Scientist: A lone histidine sits in this site, on a strand between a serine and a glutamate. The protein is bacterial holo-[acyl-carrier-protein] synthase, and the binder is an 87-residue minibinder.

Target sequence: MVGIDIVDIARISGILERHGERFLGKVFTPREIDYARGRKKSMEQSLAGRFAAKEAFMKASGRRLAFTDIEVLSQAGRPFIMFRGNRYDEVSISHEKSYAVSVVIRKDVKKGDI

Starting binder: SKEAIEEIKRLMKEIEEIMKEIEEGDDDPKKLIRRLIRLKRKLLKLLKELSDSGEDDEEVVEIAREVLPIMRRVAKVLAKFGGDDDN

Here is the predicted structure of the unmutated complex.
């Protein structure tokens, strides 16, 4: 299945302004937050990309999942997802001025639930 | 729809041609990079519309599998020649 999502970066900015960083722990894992902070002025762009990837992963899974169970990481500048001890490499994140886009493909995931 | 899938295929070919021109060109690639970014945006928007329609799920998965390696290559080209991308 394929999931695609588009996230307005200003949405992340608004959440940070209204609710502070404590709210981020409800959506993002500590590793994701630490990675985004290392991006400095690109932090909100990075968080928007991870949010889009989580939403795209849920769409590709055909059901709602907890945001913090879907961990979006990077290795050598390439995104991947960890979910329930499994690694998913068919992930792309693209950024523009105002928004982030993610494409996620889940192949046959017969064992992805175990 | 079949029309959206054919447009995505056409865009993929055009994107690959532009990336070759950027990588092999002796000229300033700025115009080619702007066109590459515009075509990337168009491709991803069409793929999202096709995915959201819920029709032809098998064909959508097949075309998305072809799109992913192209997007990874686009990210590498942009990083090397004048773009900034988090892929």
């Amino acid at each position: 299945m394929v999931g695609i999502d588009i996230v307005d970066i200003a949405r992340i900015s608004g959440i940070l302004e209204r609710h502070g960083e404590r709210f981020l722990g409800k959506v993002f894992t500590p590793r994701e937050i630490d990675y985004a902070r290392g991006r400095k002025k690109s932090m909100e762009q990075s968080l928007a990309g991870r949010f889009a990837a989580k939403e795209a992963f849920m769409k590709a899974s055909g059901r709602r999942l907890a945001f913090t169970d879907i961990e979006v990481l990077s290795q050598a500048g390439r995104p991947f997802i960890m979910f329930r001890g499994n690694r998913y490499d068919e992930v792309s994140i693209s950024h523009e001025k105002s928004y982030a886009v993610s494409v996620v493909i889940r192949k046959d995931v017969k064992k992805g639930d175990i | 729809s079949k029309e959206a899938i054919e447009e995505i295929k056409r865009l993929m070919k055009e994107i690959e041609e532009i990336m070759k021109e950027i990588e092999e060109g002796d000229d300033d690639p700025k115009k080619l990079i702007r066109r590459l970014i515009r075509l990337k945006r168009k491709l991803l928007k069409l793929l999202k519309e096709l995915s959201d329609s819920g029709e032809d799920d098998e064909e959508v998965v097949e075309i998305a599998r072809e799109v992913l390696p192209i997007m990874r290559r686009v990210a590498k080209v942009l990083a090397k020649f004048g773009g900034d991308d988090d892929n």

How do they meet?

Colleague: Every structure and binding effect here is computed, not measured. The binder's second and third helices lie across target strands carrying Val2, Ile4, Val101, Val103 and Ile105, and its tail reaches that histidine, His95.

Scientist: The first mutant combines Val61Gly and Arg65Tyr. In the third helix, Val61 touches the target's Met1 and Val2, and Arg65 its Lys107. What happens?

Colleague: Predicted affinity is lower, and the binder has no reliable placement. Glycine may cost both packing and helix stability, but the tyrosine could also be responsible.

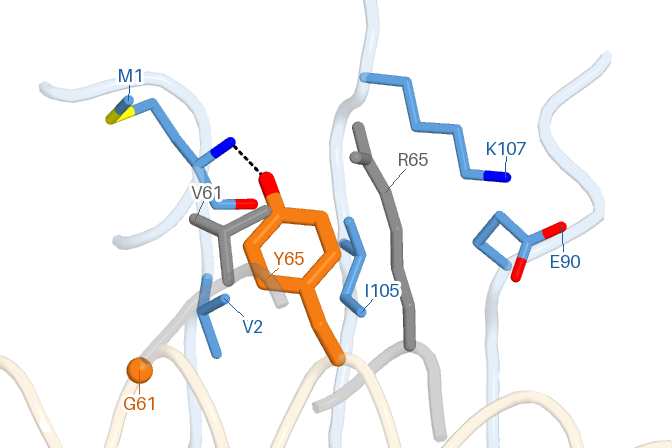
Arg65Tyr and Val61Gly near the target's Met1, Val2 and Lys107, with old side chains gray, new ones orange and target residues blue. In every panel, a dashed line is a polar contact in that particular model; the text goes by what most predictions agree on, which may be fewer bonds.

Scientist: What about Lys48Phe with Leu68Ile? Lys48, in the second helix, meets the target's Ile4 and Ile6, close to the like-charged Lys59. Leu68, in the third, rests on its Glu90, Val103 and Ile105.

Colleague: The pair is predicted to be harmless, with no real gain. Both keep their packing, Phe48 adding the target's Asp5 and Ile68 its Ser92. Similar nonpolar coverage may explain the similar result.

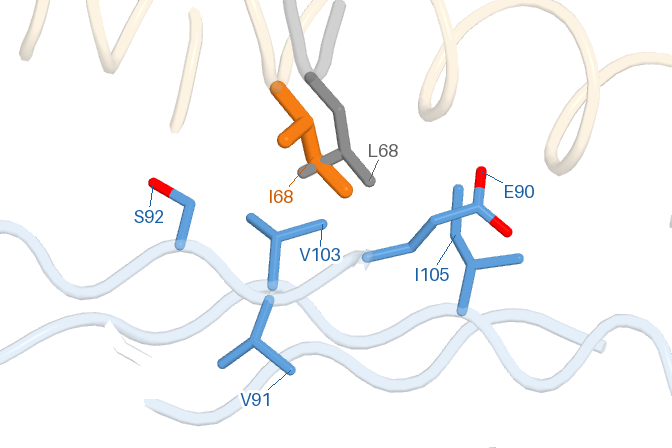
Leu68Ile beside the target's Glu90, Ser92, Val103 and Ile105.

Scientist: And Asp85Ser? That tail aspartate only grazes the target's Ile93, Ser94 and His95.

Colleague: Predicted affinity is essentially unchanged. The serine finds no lasting partner, and the aspartate probably had little to lose.

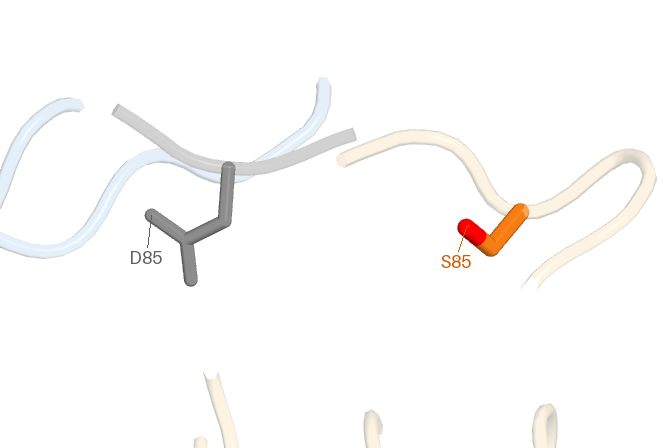
Asp85Ser, with the old binder laid onto the new pose and no target residue near enough to draw.

Scientist: Next come Leu68Met, at that same leucine, and Asp86Tyr. The tail's Asp86 forms salt bridges with the target's Arg39 and Arg50, hydrogen-bonds to Tyr35 and touches His95.

Colleague: Together they are predicted to be harmless. Met68 keeps the leucine's partners and adds the target's Val91 and Ser92, while Tyr86 merely brushes His95. Exposed salt bridges on a flexible tail may be worth little, or the methionine may offset their loss.

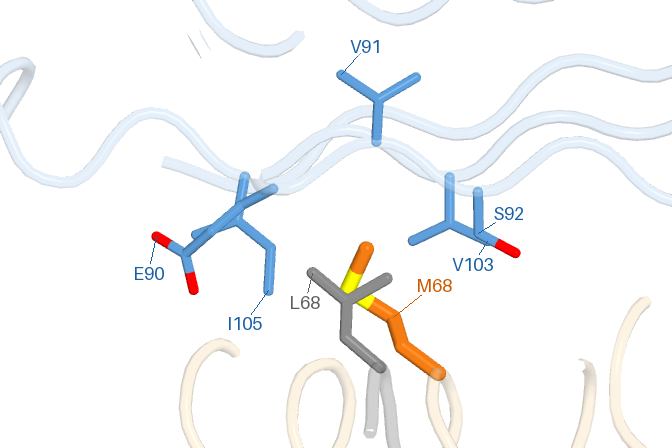
Leu68Met among the target's Glu90, Val91, Ser92, Val103 and Ile105.

Scientist: What do Ile37Phe and Lys40Glu do in the second helix? Ile37 has no persistent contact, and Lys40 hydrogen-bonds to the target's Ser94.

Colleague: Predicted affinity is much higher, and this becomes the working design. Phe37 spreads over the target's Ser94, His95, Glu96, Tyr99 and Val101, while Glu40 keeps the Ser94 bond. The ring plausibly covers surface that isoleucine cannot reach, though the charge reversal may contribute too.

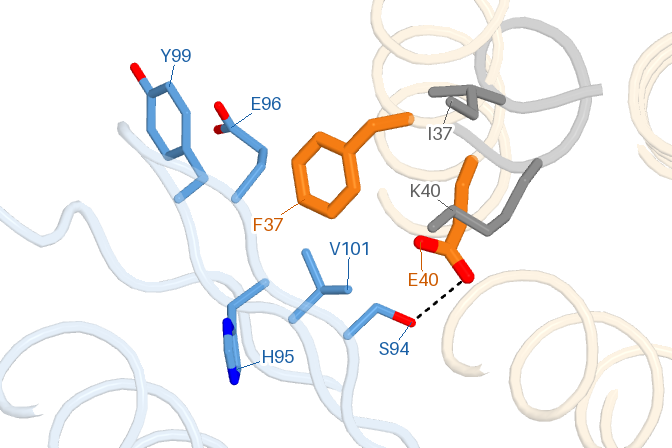
Ile37Phe and Lys40Glu beside the target's Ser94, His95, Glu96, Tyr99 and Val101.

Scientist: In the same helix, Leu47 lies against the target's Ile4. How does Leu47Gln fare?

Colleague: It is predicted to be very harmful. Glutamine still touches Ile4, but pressing an amide against hydrocarbon probably costs it water without supplying a hydrogen-bond partner.

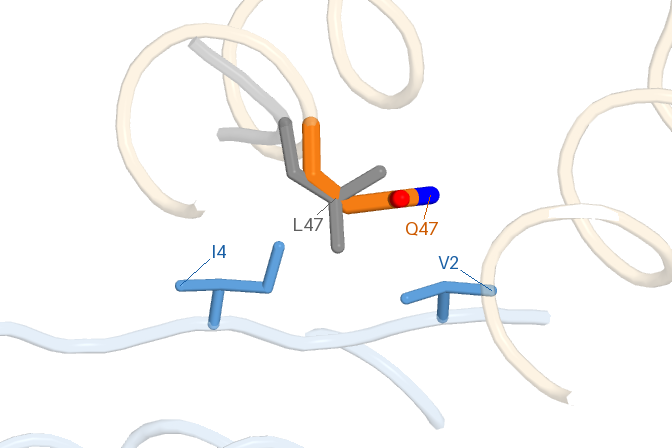
Leu47Gln near the target's Val2 and Ile4.

Scientist: And Leu68Trp? The leucine now contacts the target's Glu90, Ser92, Val103 and Ile105.

Colleague: Predicted affinity is far lower. Tryptophan lies along the target's Glu90, Val91 and Ser92 and hydrogen-bonds to the Val91 backbone, but leaves Val103 and Ile105. It seems too bulky for the spot that leucine, isoleucine and methionine all reach.

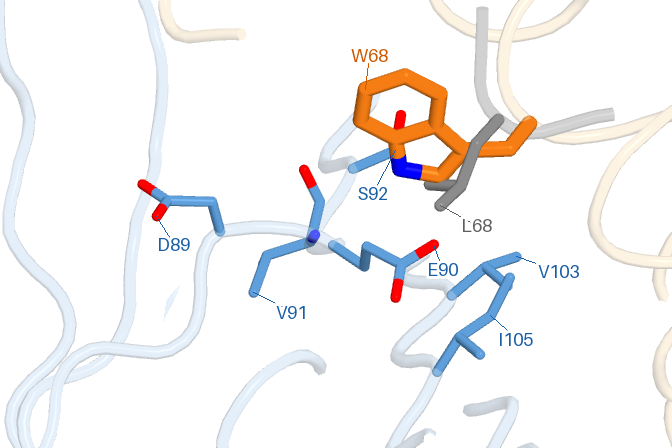
Leu68Trp with the target's Asp89 through Ser92, Val103 and Ile105.

Scientist: Take Phe37Lys with Arg72Ile. Phe37 covers the patch around the target's His95 and Tyr99. Arg72, in the third helix, hydrogen-bonds to the target's Asp89 backbone, near the like-charged Arg78.

Colleague: This mutant is predicted to be severely harmful, and its position on the target becomes uncertain. Losing the ring's packing is a plausible cause, but the mutations cannot be separated.

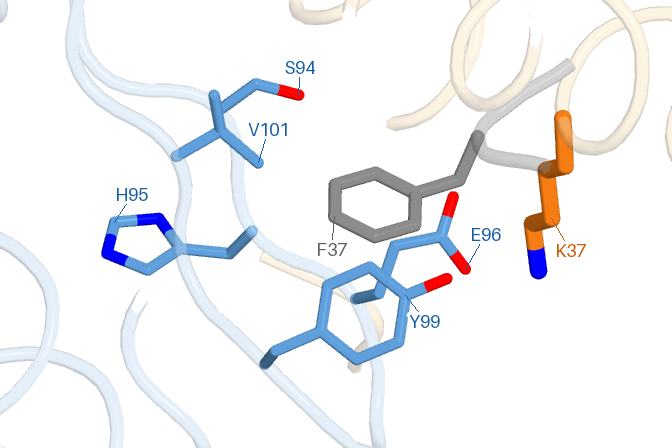
Phe37Lys with the target's Ser94, His95, Glu96, Tyr99 and Val101.

Scientist: What about Arg72Met alone, replacing that same arginine by the target's Asp89 and Arg78?

Colleague: Predicted affinity stays about level. Methionine gives up the backbone bond and leans on Arg78. Relief from repulsion may balance the lost bond, and the arginine appears dispensable.

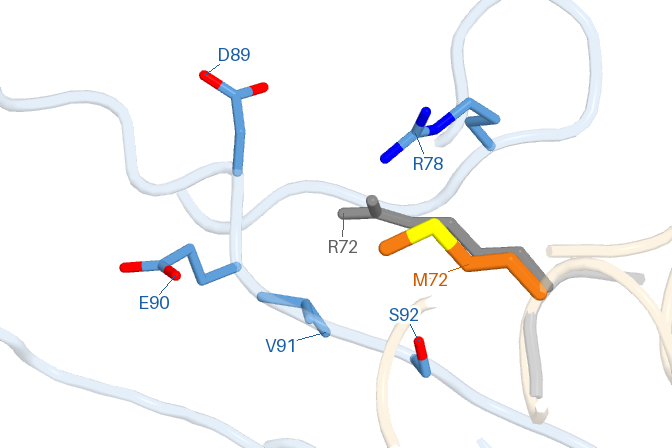
Arg72Met near the target's Arg78 and Asp89 through Ser92.

Scientist: Then Glu40Arg with Arg72Gln? Glu40 bonds to the target's Ser94, and Arg72 still to its Asp89 backbone.

Colleague: The combination is predicted to be harmful. Arg40 gains a salt bridge to the target's Glu96 and a bond to the His95 backbone, and Gln72 bonds to its Arg78 and Val91 backbone. Yet the binder's Phe37 loses Ser94, His95 and Tyr99. Arg40 may crowd the ring away, costing more than the polar contacts return.

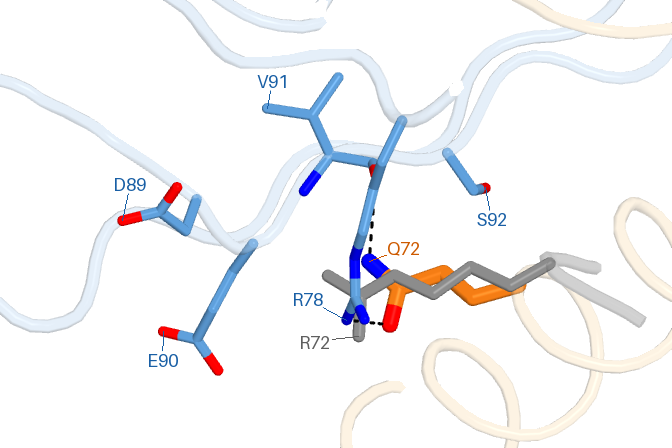
Arg72Gln near the target's Arg78, Asp89 and Val91.

Scientist: How about Leu47Asn and Lys48Thr? Both old side chains rest on the target's Ile4, with Lys48 also near its Lys59.

Colleague: Predicted affinity is sharply lower, with no dependable binding geometry. Both replacements are short, polar and less suited to a helix. That fits a need for nonpolar cover over Ile4, as the glutamine result suggests.

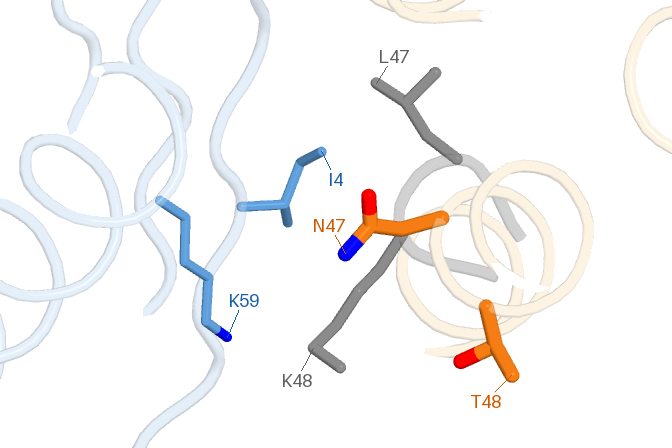
Lys48Thr and Leu47Asn laid onto the earlier design's pose, beside the target's Ile4 and Lys59.

Scientist: Val61 now touches just the target's Val2. What does Val61Glu do?

Colleague: It is predicted to be helpful and joins the working design. Glutamate still rests on Val2, so its own contacts don't explain the gain. Elsewhere, the binder's Met71 picks up the target's Ile93, and its Asp85 pairs with the target's Arg39. Glutamate suits helices better than valine does, which might help.

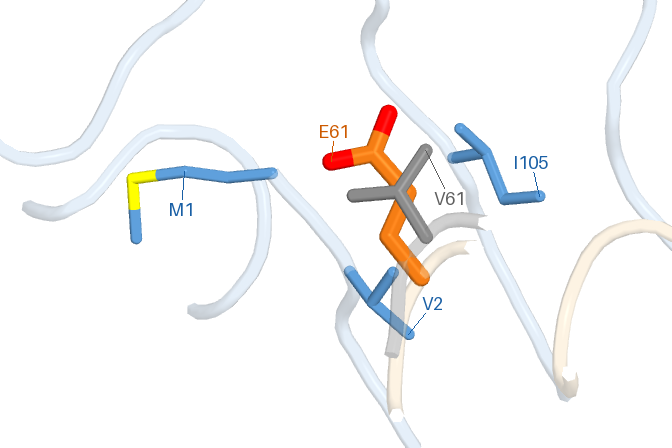
Val61Glu near the target's Met1, Val2 and Ile105.

Scientist: One turn along, Ala64 sits against the target's Val2 and Ile105. What of Ala64Leu?

Colleague: Here predicted affinity is much lower. Leucine touches only Val2, and the binder's Lys48, Asp57 and Val60 lose their contacts with the target's Ile4, Lys111 and Val2, respectively. The larger side chain probably props the helix off the surface.

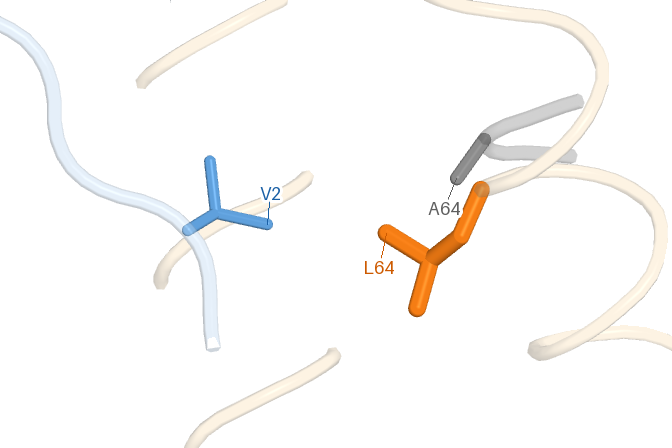
Ala64Leu beside the target's Val2, with the old binder laid onto the new pose.

Scientist: And Gly54Trp with Leu68Tyr? Gly54, in a loop, skims the target's Lys111. Leu68 contacts its Glu90 through Ser92, Val103 and Ile105.

Colleague: Those mutations are predicted to be harmful together. Trp54 finds no stable partner. Tyr68 bonds to the target's Val91 backbone but loses Val103, while the binder's Val60 and Glu61 leave the target's Val2. A ring at 68 again seems to fit poorly, though replacing a flexible loop glycine could also matter.

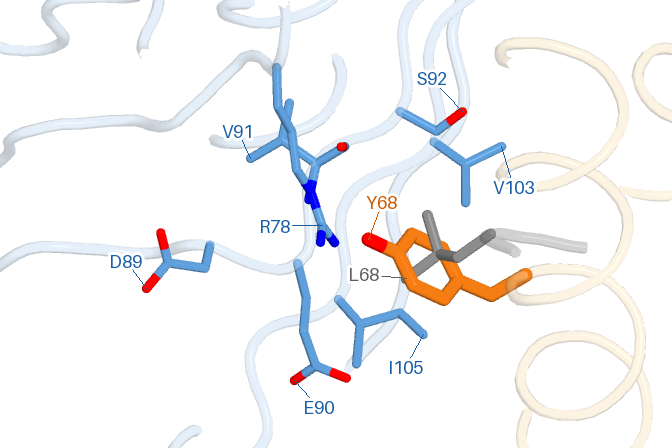
Leu68Tyr near the target's Arg78, Val91, Val103 and Ile105.

Scientist: What about Phe37Leu with Glu61Arg? Phe37 currently contacts the target's His95 and Glu96, and Glu61 its Val2.

Colleague: Predicted affinity is lower by a wide margin. Leu37 hardly reaches Glu96, while Arg61 stays on Val2. Lost ring packing could explain it, as could added positive charge, since the binder's Asp57 also loses its salt bridge to the target's Lys111.

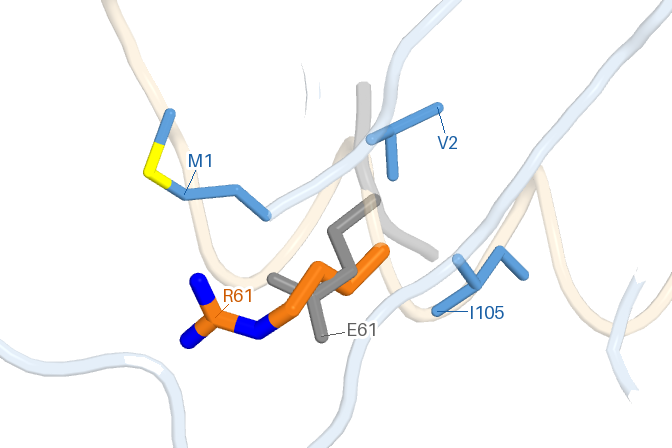
Glu61Arg near the target's Met1, Val2 and Ile105.

Scientist: And Leu44Met with Asp57Glu? Leu44, in the second helix, lies on the target's Val101 and Val103. Asp57, in the third, pairs with its Lys111.

Colleague: The pair is predicted to be helpful and is carried forward. Met44 keeps Val101 and trades Val103 for the target's Ile6, while Glu57 retains the salt bridge. The binder's Phe37 backbone and Glu40 gain hydrogen bonds to the target's Tyr99, and its Asp52 pairs with the target's Lys59. Longer, flexible side chains may let the helices settle better, but neither can be credited alone.

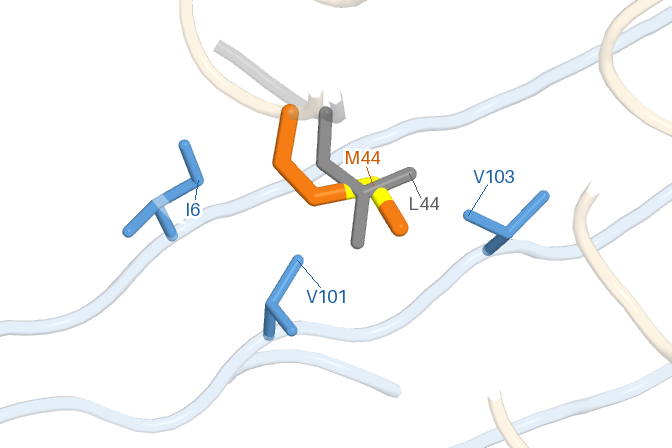
Leu44Met among the target's Ile6, Val101 and Val103.

Scientist: Which design is best overall?

Colleague: That one, carrying Ile37Phe, Lys40Glu, Leu44Met, Asp57Glu and Val61Glu. Its predicted affinity is far higher than the starting binder's, and its interface is modelled with confidence.

Final binder: SKEAIEEIKRLMKEIEEIMKEIEEGDDDPKKLIRRLFRLERKLMKLLKELSDSGEDEEEVEEIAREVLPIMRRVAKVLAKFGGDDDN

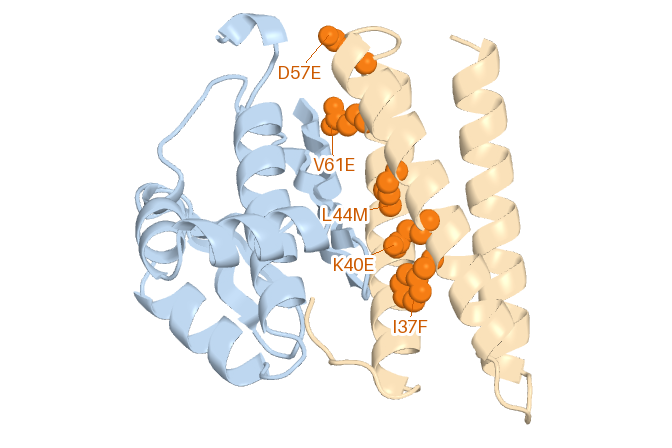
The whole final complex, with the target pale blue, the binder pale orange and side chains that differ from the start as orange spheres.

Scientist: So what does this target want from a binder?

Colleague: The predictions favor close nonpolar cover of its strands. That means leucine at binder position 47 over the target's Ile4, a small alanine at 64 against its Val2 and Ile105, and a medium-sized, nonaromatic side chain at 68 reaching its Val103. They also favor Phe37 by the target's Glu96 and Tyr99, together with Glu40, and Met44 over its Ile6 and Val101, together with Glu57, although those gains come only in pairs. Glutamate is preferred at 61, while 72 and the tail's 85 and 86 tolerate the harmless swaps described. The predictions argue against an amide at 47, bulk at 64, large rings at 68, and polar contacts gained at the expense of packing.